Student: The target is a 3'-5' exonuclease from Lachnospiraceae, possibly one domain of it: MNHIVVDLEMNPISKKHPARAVCRSEIIEIGAVLIDENLNEIAAFRTYVRPEYNIRINPDVEKLTGISFAMVENAPCFSEAFHMFTDWCLGTGKEFVIHAWRNADYAQIKHEIELKGYQPSEEEKRITETP

The starting minibinder is: MKPDRWIFFDRETVRRYSADDLRTILVVLYLLGLRKEFKDLPREEINALLDDYKRFLARLSDEETRELAFAVVEAHERR

Predicted structure:
Amino acid sequence: MNHIVVDLEMNPISKKHPARAVCRSEIIEIGAVLIDENLNEIAAFRTYVRPEYNIRINPDVEKLTGISFAMVENAPCFSEAFHMFTDWCLGTGKEFVIHAWRNADYAQIKHEIELKGYQPSEEEKRITETP
Amino acid sequence: MKPDRWIFFDRETVRRYSADDLRTILVVLYLLGLRKEFKDLPREEINALLDDYKRFLARLSDEETRELAFAVVEAHERR
Repeated sequence: MNHIVVDLEMNPISKKHPARAVCRSEIIEIGAVLIDENLNEIAAFRTYVRPEYNIRINPDVEKLTGISFAMVENAPCFSEAFHMFTDWCLGTGKEFVIHAWRNADYAQIKHEIELKGYQPSEEEKRITETP
Repeated sequence: MKPDRWIFFDRETVRRYSADDLRTILVVLYLLGLRKEFKDLPREEINALLDDYKRFLARLSDEETRELAFAVVEAHERR
């Protein structure tokens, strides 16, 4: 059994934007590490994600994360970045579990999939849907 | 029991999982912290730090392991 641990950085969508009714933030960075059954790191994944509903990084978020708009403005969009992430998760062909600090990270992915119309493949549903 | 695809590290998880499973999760979270702090360390050095942590956890009783897991959850919840 492999283990993946994920950490997300997010930027809030403007309170005035209608998209906020579906999803309150956008992911701006996906970070993950892969640990094998012997509890050794065997891979790492990082990508910035270009926000589609934000035209700036909130100053408090930038202060906390060190992520500026310049760092994300040419990054892959959510659909591209998330597909890169799921390909990376599935790439060993081994069974795995995903760890996160909170359900909020999983909920963010679910809401952003809905907001942006991402269509998970059958393999990706093993990541995007709980059993 | 079939594990969930996603594991969240909260107080219910700490109560529900065995001490052996908690040792595994603690190593997983420790690695996450190491990579956030030291993103450029070579994998060999990261794995040496993980080995040190595994040895530390191996000295703990099941009860001490569960107490540590609760402390880790509490520390993160204060952020």

All structures and binding effects here are computed, not measured.

What is the net effect on binding of the binder swaps Leu29Phe/Leu32Gly?

Tutor: A predicted net gain. In the binder's second helix, Leu29 reaches only target Trp101, whereas Phe29 also meets Val5, His99 and Ala100. Gly32 gives up most of leucine's contact with target Val5 and Asp7, while binder Lys36 gains a salt bridge to target Glu9. The ring may fill space that glycine frees, though neither swap is tested alone. This candidate becomes the parent.

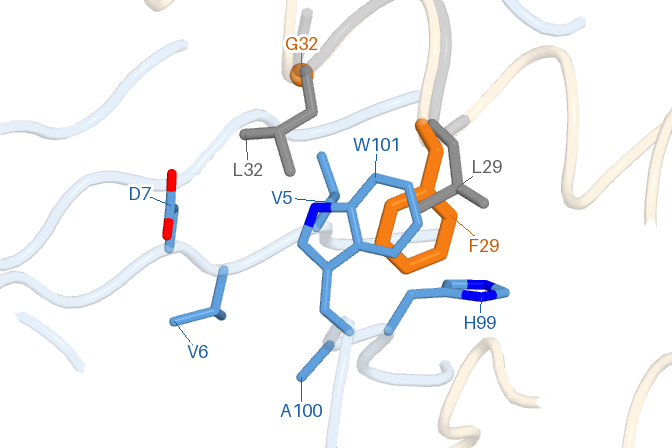
Leu29Phe/Leu32Gly near target Val5, Asp7, His99 and Trp101, with old side chains gray, new ones orange and target residues blue. In every panel, a dashed line is a polar contact in that particular model; a bond that most other predictions lack is treated as absent in the text.

Student: Tell me what Phe29Tyr/Arg35Phe does to affinity for the target.

Tutor: It is predicted to lower it, so the parent stays. Binder Tyr29 hydrogen-bonds to the backbone of target Ala100 but leaves Val5. Further along the helix, Phe35 spreads over target Val33, Ala44 and their neighbours, forfeiting arginine's salt bridge to Glu41. The added packing may not repay those losses.

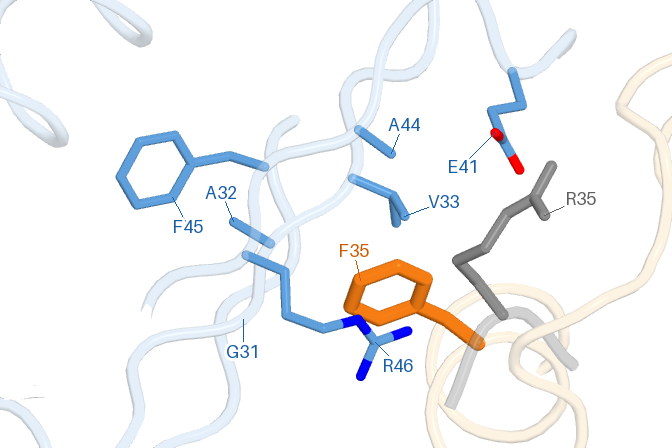
Arg35Phe near target Val33, Glu41, Ala44 and Arg46.

Student: Say we put Leu31Trp/Gly32Ala into the binder. Gain, loss, or no real change?

Tutor: A large predicted loss. Trp31, in the second helix, keeps leucine's contacts with target Val33, Ile35 and Glu41, adding Val5 and a hydrogen bond to Glu41. Binder Ala32 also rests on target Val5, but binder Asn47 stops packing against target Glu41. The extra bulk may keep the helix from seating well.

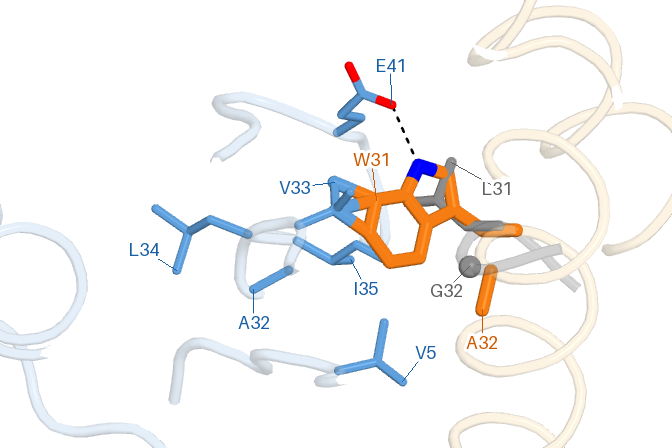
Leu31Trp/Gly32Ala near target Val5, Val33, Ile35 and Glu41.

Student: Does Ile25Val/Val72Ile make the binder–target association less stable?

Tutor: No, modelled stability is about the same, and the parent is kept. Binder position 25 only grazes target His99 with either side chain, and position 72, in the fourth helix, lies against target Trp101 either way.

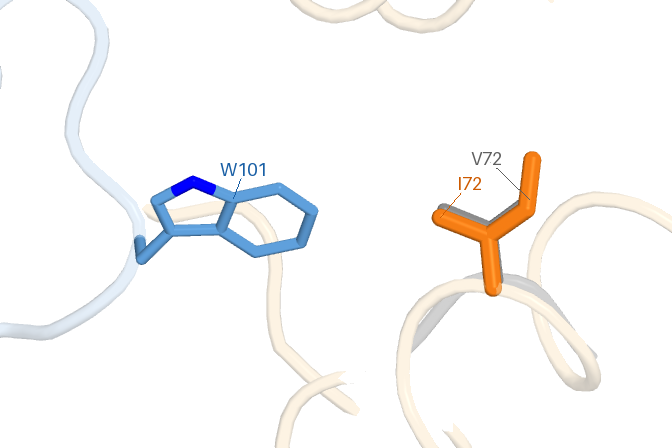
Val72Ile beside target Trp101.

Student: Can the Ile25Val/Val28Thr candidate out-bind the parent?

Tutor: No, it is predicted to fall short. Val28, in the second helix, sits among target His3, Val5, Ile35 and His99. Threonine loses the His3 contact and brings a hydroxyl into a partly greasy site. Binder Val25 still only grazes target His99 and appears in the previous tie, making Thr28 the likelier cause.

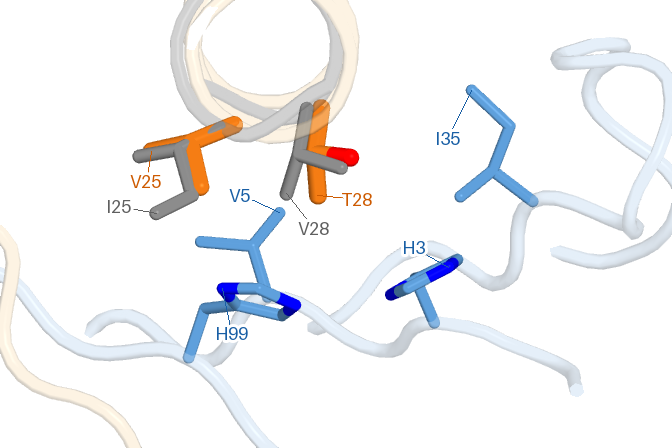
Ile25Val/Val28Thr near target His3, Val5, Ile35 and His99.

Student: Summarise the binding consequence of Val27Arg/Lys36Met.

Tutor: Reduced binding, by prediction. Both sit in the second helix. Arg27 keeps valine's contact with target Leu39. Met36 touches target Asp7 and Ala32 but cannot form lysine's salt bridges to Asp7 and Glu9. That acidic pair probably prefers a positive partner.

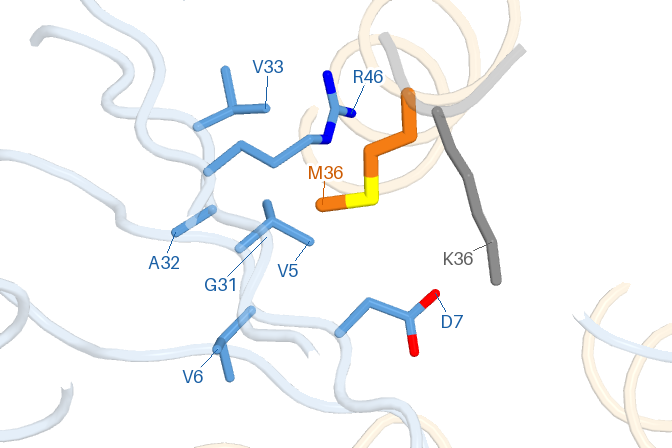
Lys36Met near target Asp7, Ala32 and Val33.

Student: What is the net effect of altering the parent to Phe29Lys/Leu31Tyr?

Tutor: A large net loss in computed binding. Binder Lys29 retains only target Trp101, abandoning Val5, His99 and Ala100. Binder Tyr31 keeps leucine's contacts and hydrogen-bonds to target Glu41, but binder Lys36 loses its bridge to target Glu9. Lost ring packing and extra bulk at 31 could both contribute.

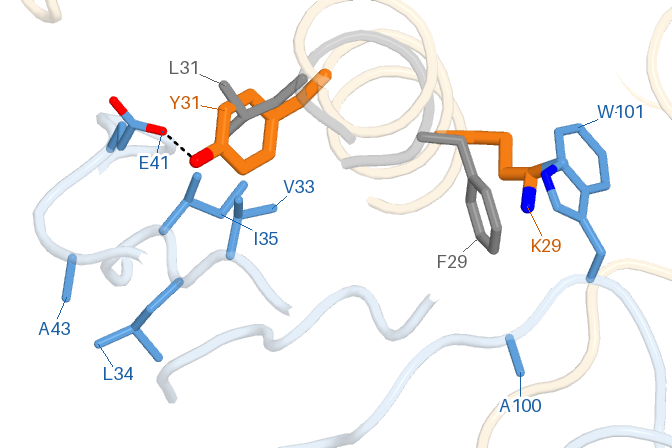
Phe29Lys/Leu31Tyr near target Val33, Ile35, Glu41 and Trp101.

Student: What does Phe9Tyr/Arg35Ser do to affinity?

Tutor: It lowers predicted affinity sharply. Tyr9, just past the binder's strand, keeps phenylalanine's backbone hydrogen bond to target Ala100 and its contact with Trp101. Binder Ser35 hardly reaches target Val33 and loses the Glu41 salt bridge, the more evident cost. A new bridge from binder Lys39 to target Glu29 does not rescue the candidate.

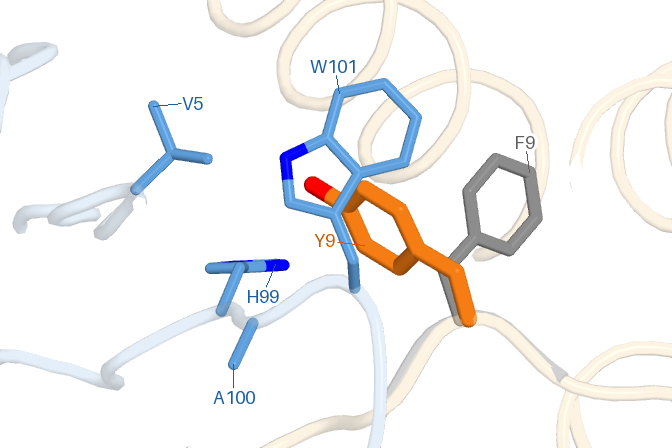
Phe9Tyr near target His99, Ala100 and Trp101.

Student: Suppose we introduce Val28Tyr/Arg35Ala. Gain, loss, or no real change?

Tutor: A loss is expected. Binder Tyr28 keeps valine's partners, reaches target Leu39 and hydrogen-bonds to His3, while binder Thr24 loses that histidine. Binder Ala35 makes a backbone hydrogen bond to target Arg46 but gives up Val33 and Glu41. The missing arginine may again outweigh the new contacts.

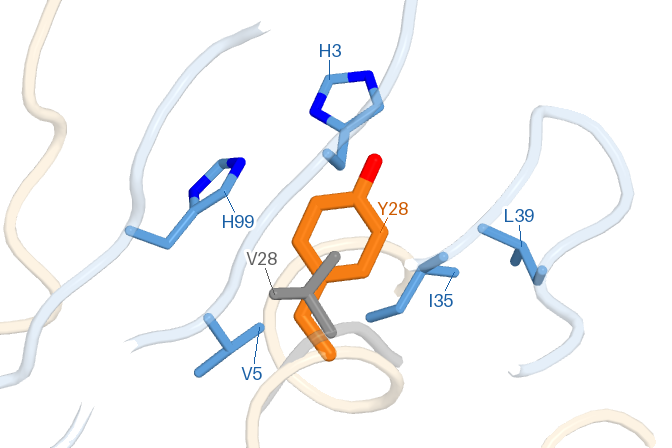
Val28Tyr near target His3, Val5, Ile35, Leu39 and His99.

Student: Does Val28Ser/Leu50Gln make the association less stable?

Tutor: No, predicted stability is about the same. Binder Ser28 only skims the site valine fills. In the third helix, Leu50 has only glancing contacts, whereas Gln50 hydrogen-bonds to the backbone of target Leu39. That may offset the lost packing, so valine at 28 is not indispensable. The parent stays.

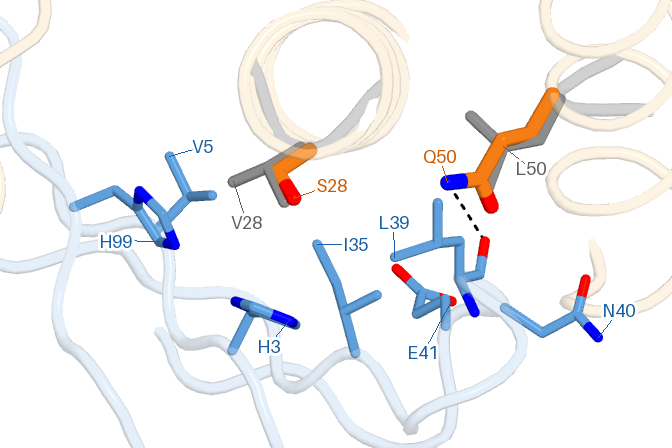
Val28Ser/Leu50Gln near target His3, Ile35, Leu39 and Asn40.

Student: Can Asp4Glu/Lys39Arg out-bind the parent?

Tutor: No, it ties in the predictions. Both loop swaps preserve charge. Binder position 4 still only brushes target Val97, and binder Arg39, like lysine, lies against target Arg46, bringing positive charges close together.

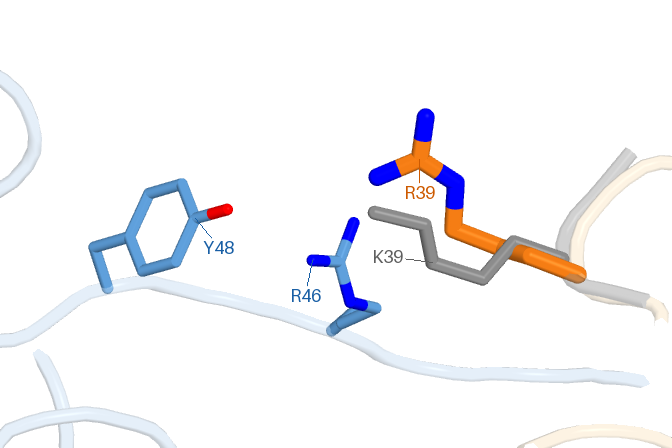
Lys39Arg near target Arg46 and Tyr48.

Student: Sum up what Phe9Tyr/Arg35Lys means for binding.

Tutor: Reduced binding in the model. Binder Tyr9 adds a hydrogen bond to target His99, and binder Lys35 preserves both the contact with target Val33 and the Glu41 bridge. Elsewhere, binder Val28 loses target Ile35 and binder Lys39 loses target Arg46. The contacts give no clear explanation, but keeping the charge at 35 does not guarantee a tie.

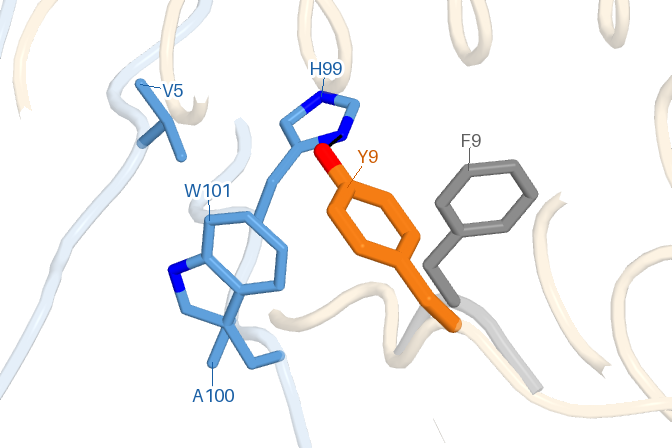
Phe9Tyr near target Val5, His99 and Trp101.

Student: What is the net effect of Arg5Lys/Leu31Ala?

Tutor: A net gain in predicted binding. In the binder's opening loop, Arg5 packs against and hydrogen-bonds to target Phe96 and Arg126, but sits near the latter's positive charge. Lys5 keeps only the backbone pairing with target Ile98, and binder Asp4 gains a salt bridge to target Arg126. Binder Ala31 retains target Ile35 while releasing Val33 and Glu41. Less repulsion, less crowding or both may explain it. This candidate is the new parent.

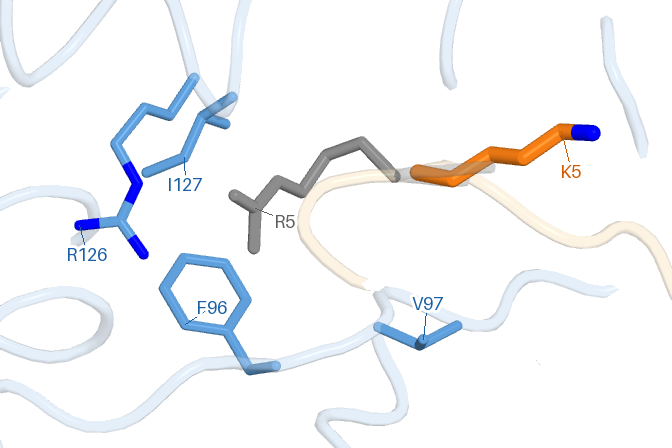
Arg5Lys near target Phe96, Val97 and Arg126.

Student: Tell me what Met1Leu/Phe29His does to affinity.

Tutor: It leaves computed affinity about unchanged, and the parent stands. At the binder's tip, Leu1 loosens methionine's contacts with target His3 and His99. Binder His29 keeps phenylalanine's partners, target Val5, His99, Ala100 and Trp101, suggesting that a more polar ring can serve if it fits.

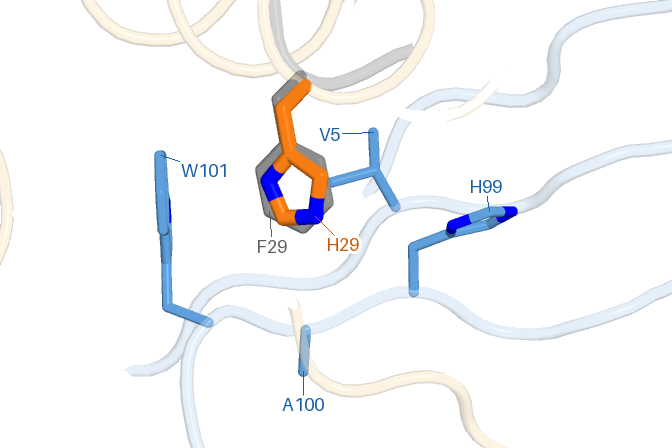
Phe29His near target Val5, His99, Ala100 and Trp101.

Student: Say we build in Pro3His/Leu50Thr. Gain, loss, or no real change?

Tutor: No real change is predicted. Binder Pro3 rests on target Met1 and Glu95, while histidine there finds no lasting partner. Binder Thr50 loses leucine's contact with target Asn40, and the bridge from binder Asp4 to target Arg126 goes too. These contacts appear dispensable.

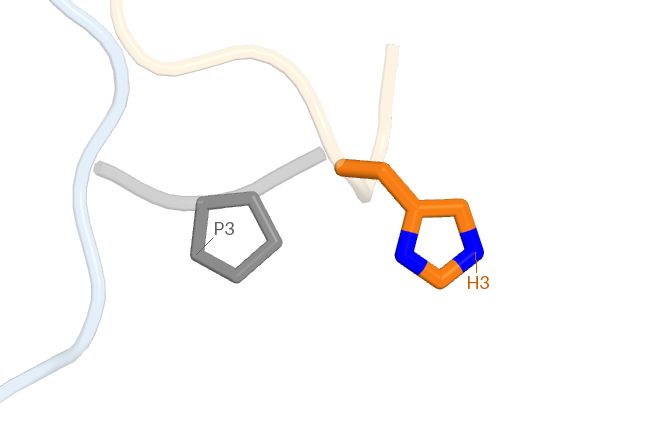
Pro3His, with the old binder laid onto the new pose and no target residue close enough to draw.

Student: Does Phe8Ala/Val28Pro make the association less stable?

Tutor: Yes, it is modelled as less stable. On the binder's strand, Ala8 keeps target Arg102 and Asn103 but loses the ring's contacts with Ala100 and Tyr106. Binder Pro28 loses target Val5 and His99, and proline can distort a helix. Either swap could be responsible.

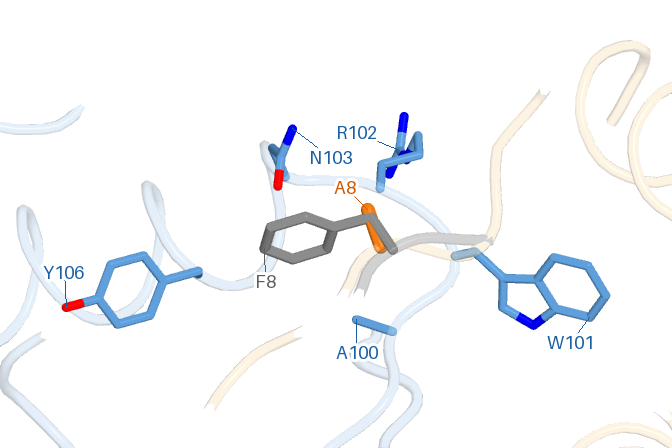
Phe8Ala near target Ala100, Arg102, Asn103 and Tyr106.

Student: Can Lys5Met/Arg43Lys out-bind the parent?

Tutor: No, a tie is predicted. Binder Met5 keeps the backbone pairing and adds packing against target Phe96, Ile98 and Arg126, though binder Asp4 loses its bridge. In the third helix, Lys43 holds target Ile42 but drops arginine's bridge to Glu41. Gains and losses may cancel.

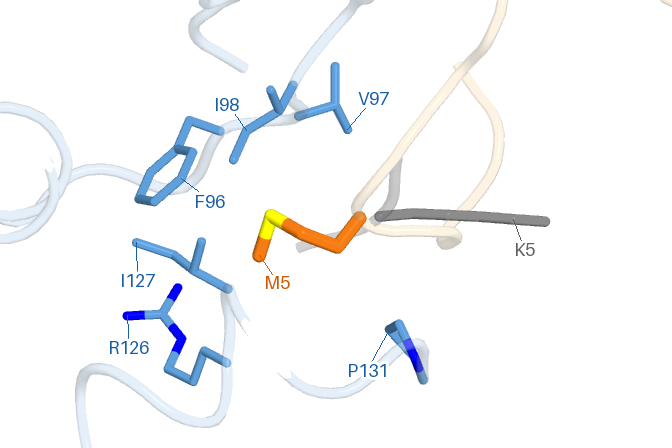
Lys5Met near target Phe96, Ile98 and Arg126.

Student: Summarise the binding consequence of Pro3Arg/Lys5Ile.

Tutor: Essentially unaltered binding, as computed. Binder Arg3 only brushes proline's partners, target Met1 and Glu95. Binder Ile5 keeps the backbone bond to target Ile98 and adds contact with Phe96 and Arg126, while binder Asp4 again loses its bridge. Position 5 seems to tolerate quite different side chains.

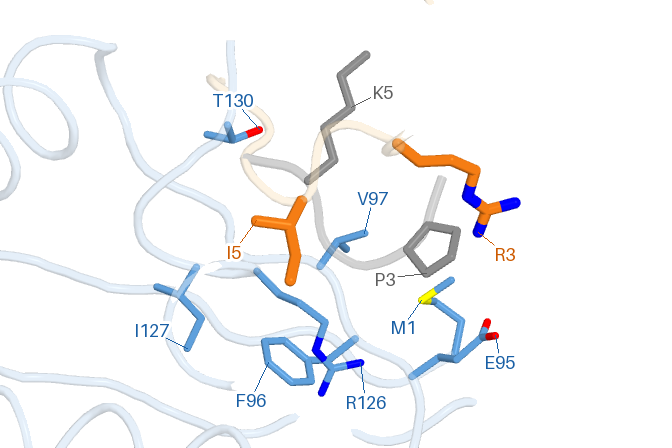
Pro3Arg/Lys5Ile near target Met1, Glu95, Phe96 and Arg126.

Student: What is the net effect of Ala31Met/His76Trp?

Tutor: A predicted net loss. Binder Met31 extends beyond target Ile35 to Val33 and Glu41, while binder Arg35 loses target Ala44 and binder Leu50 loses target Asn40. In the fourth helix, Trp76 meets target Trp101 as histidine does. Crowding at 31 would fit the other swaps there, though Trp76 may share the blame.

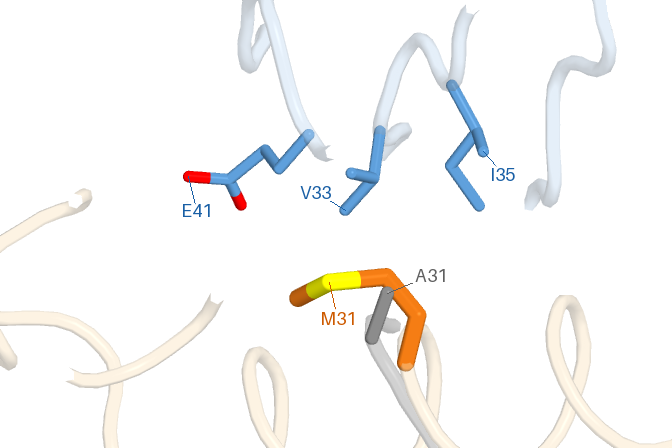
Ala31Met near target Val33, Ile35 and Glu41.

Student: Which design comes out best overall?

Tutor: The parent carrying Arg5Lys/Leu29Phe/Leu31Ala/Leu32Gly, which is predicted to bind far better than the start and has a confidently modelled interface: MKPDKWIFFDRETVRRYSADDLRTILVVFYAGGLRKEFKDLPREEINALLDDYKRFLARLSDEETRELAFAVVEAHERR

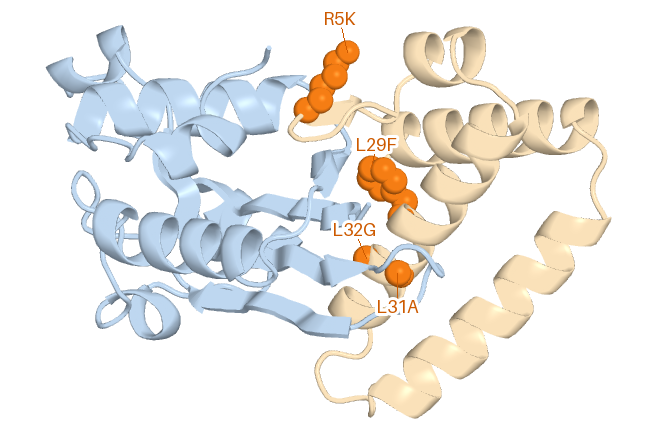
The final complex, with the target pale blue, the binder pale orange and side chains that differ from the start as orange spheres.

Student: What does this target want from a binder?

Tutor: The predictions favor a binder strand that pairs with the backbone of target Ile98 and Ala100, with binder Trp6 and Phe8 reaching target Tyr106 and binder Phe9 against target Trp101. On the second helix, they favor a ring at 29, phenylalanine or histidine, spanning target Val5 and Trp101, with small residues at 31 and 32. Valine suits 28, although serine ties when paired with Gln50.

Around that core, they favor binder Arg35 facing target Glu41 and binder Lys36 facing target Asp7 and Glu9. Binder positions 1, 3 and 5 appear more forgiving.

They disfavor bulk at 31, replacing Arg35, removing the charge at 36, losing the rings at 8 or 29, and threonine, tyrosine or proline at 28. Because the swaps all come in pairs, each preference is an inference, but a helix that seats comfortably seems to matter more than extra contacts.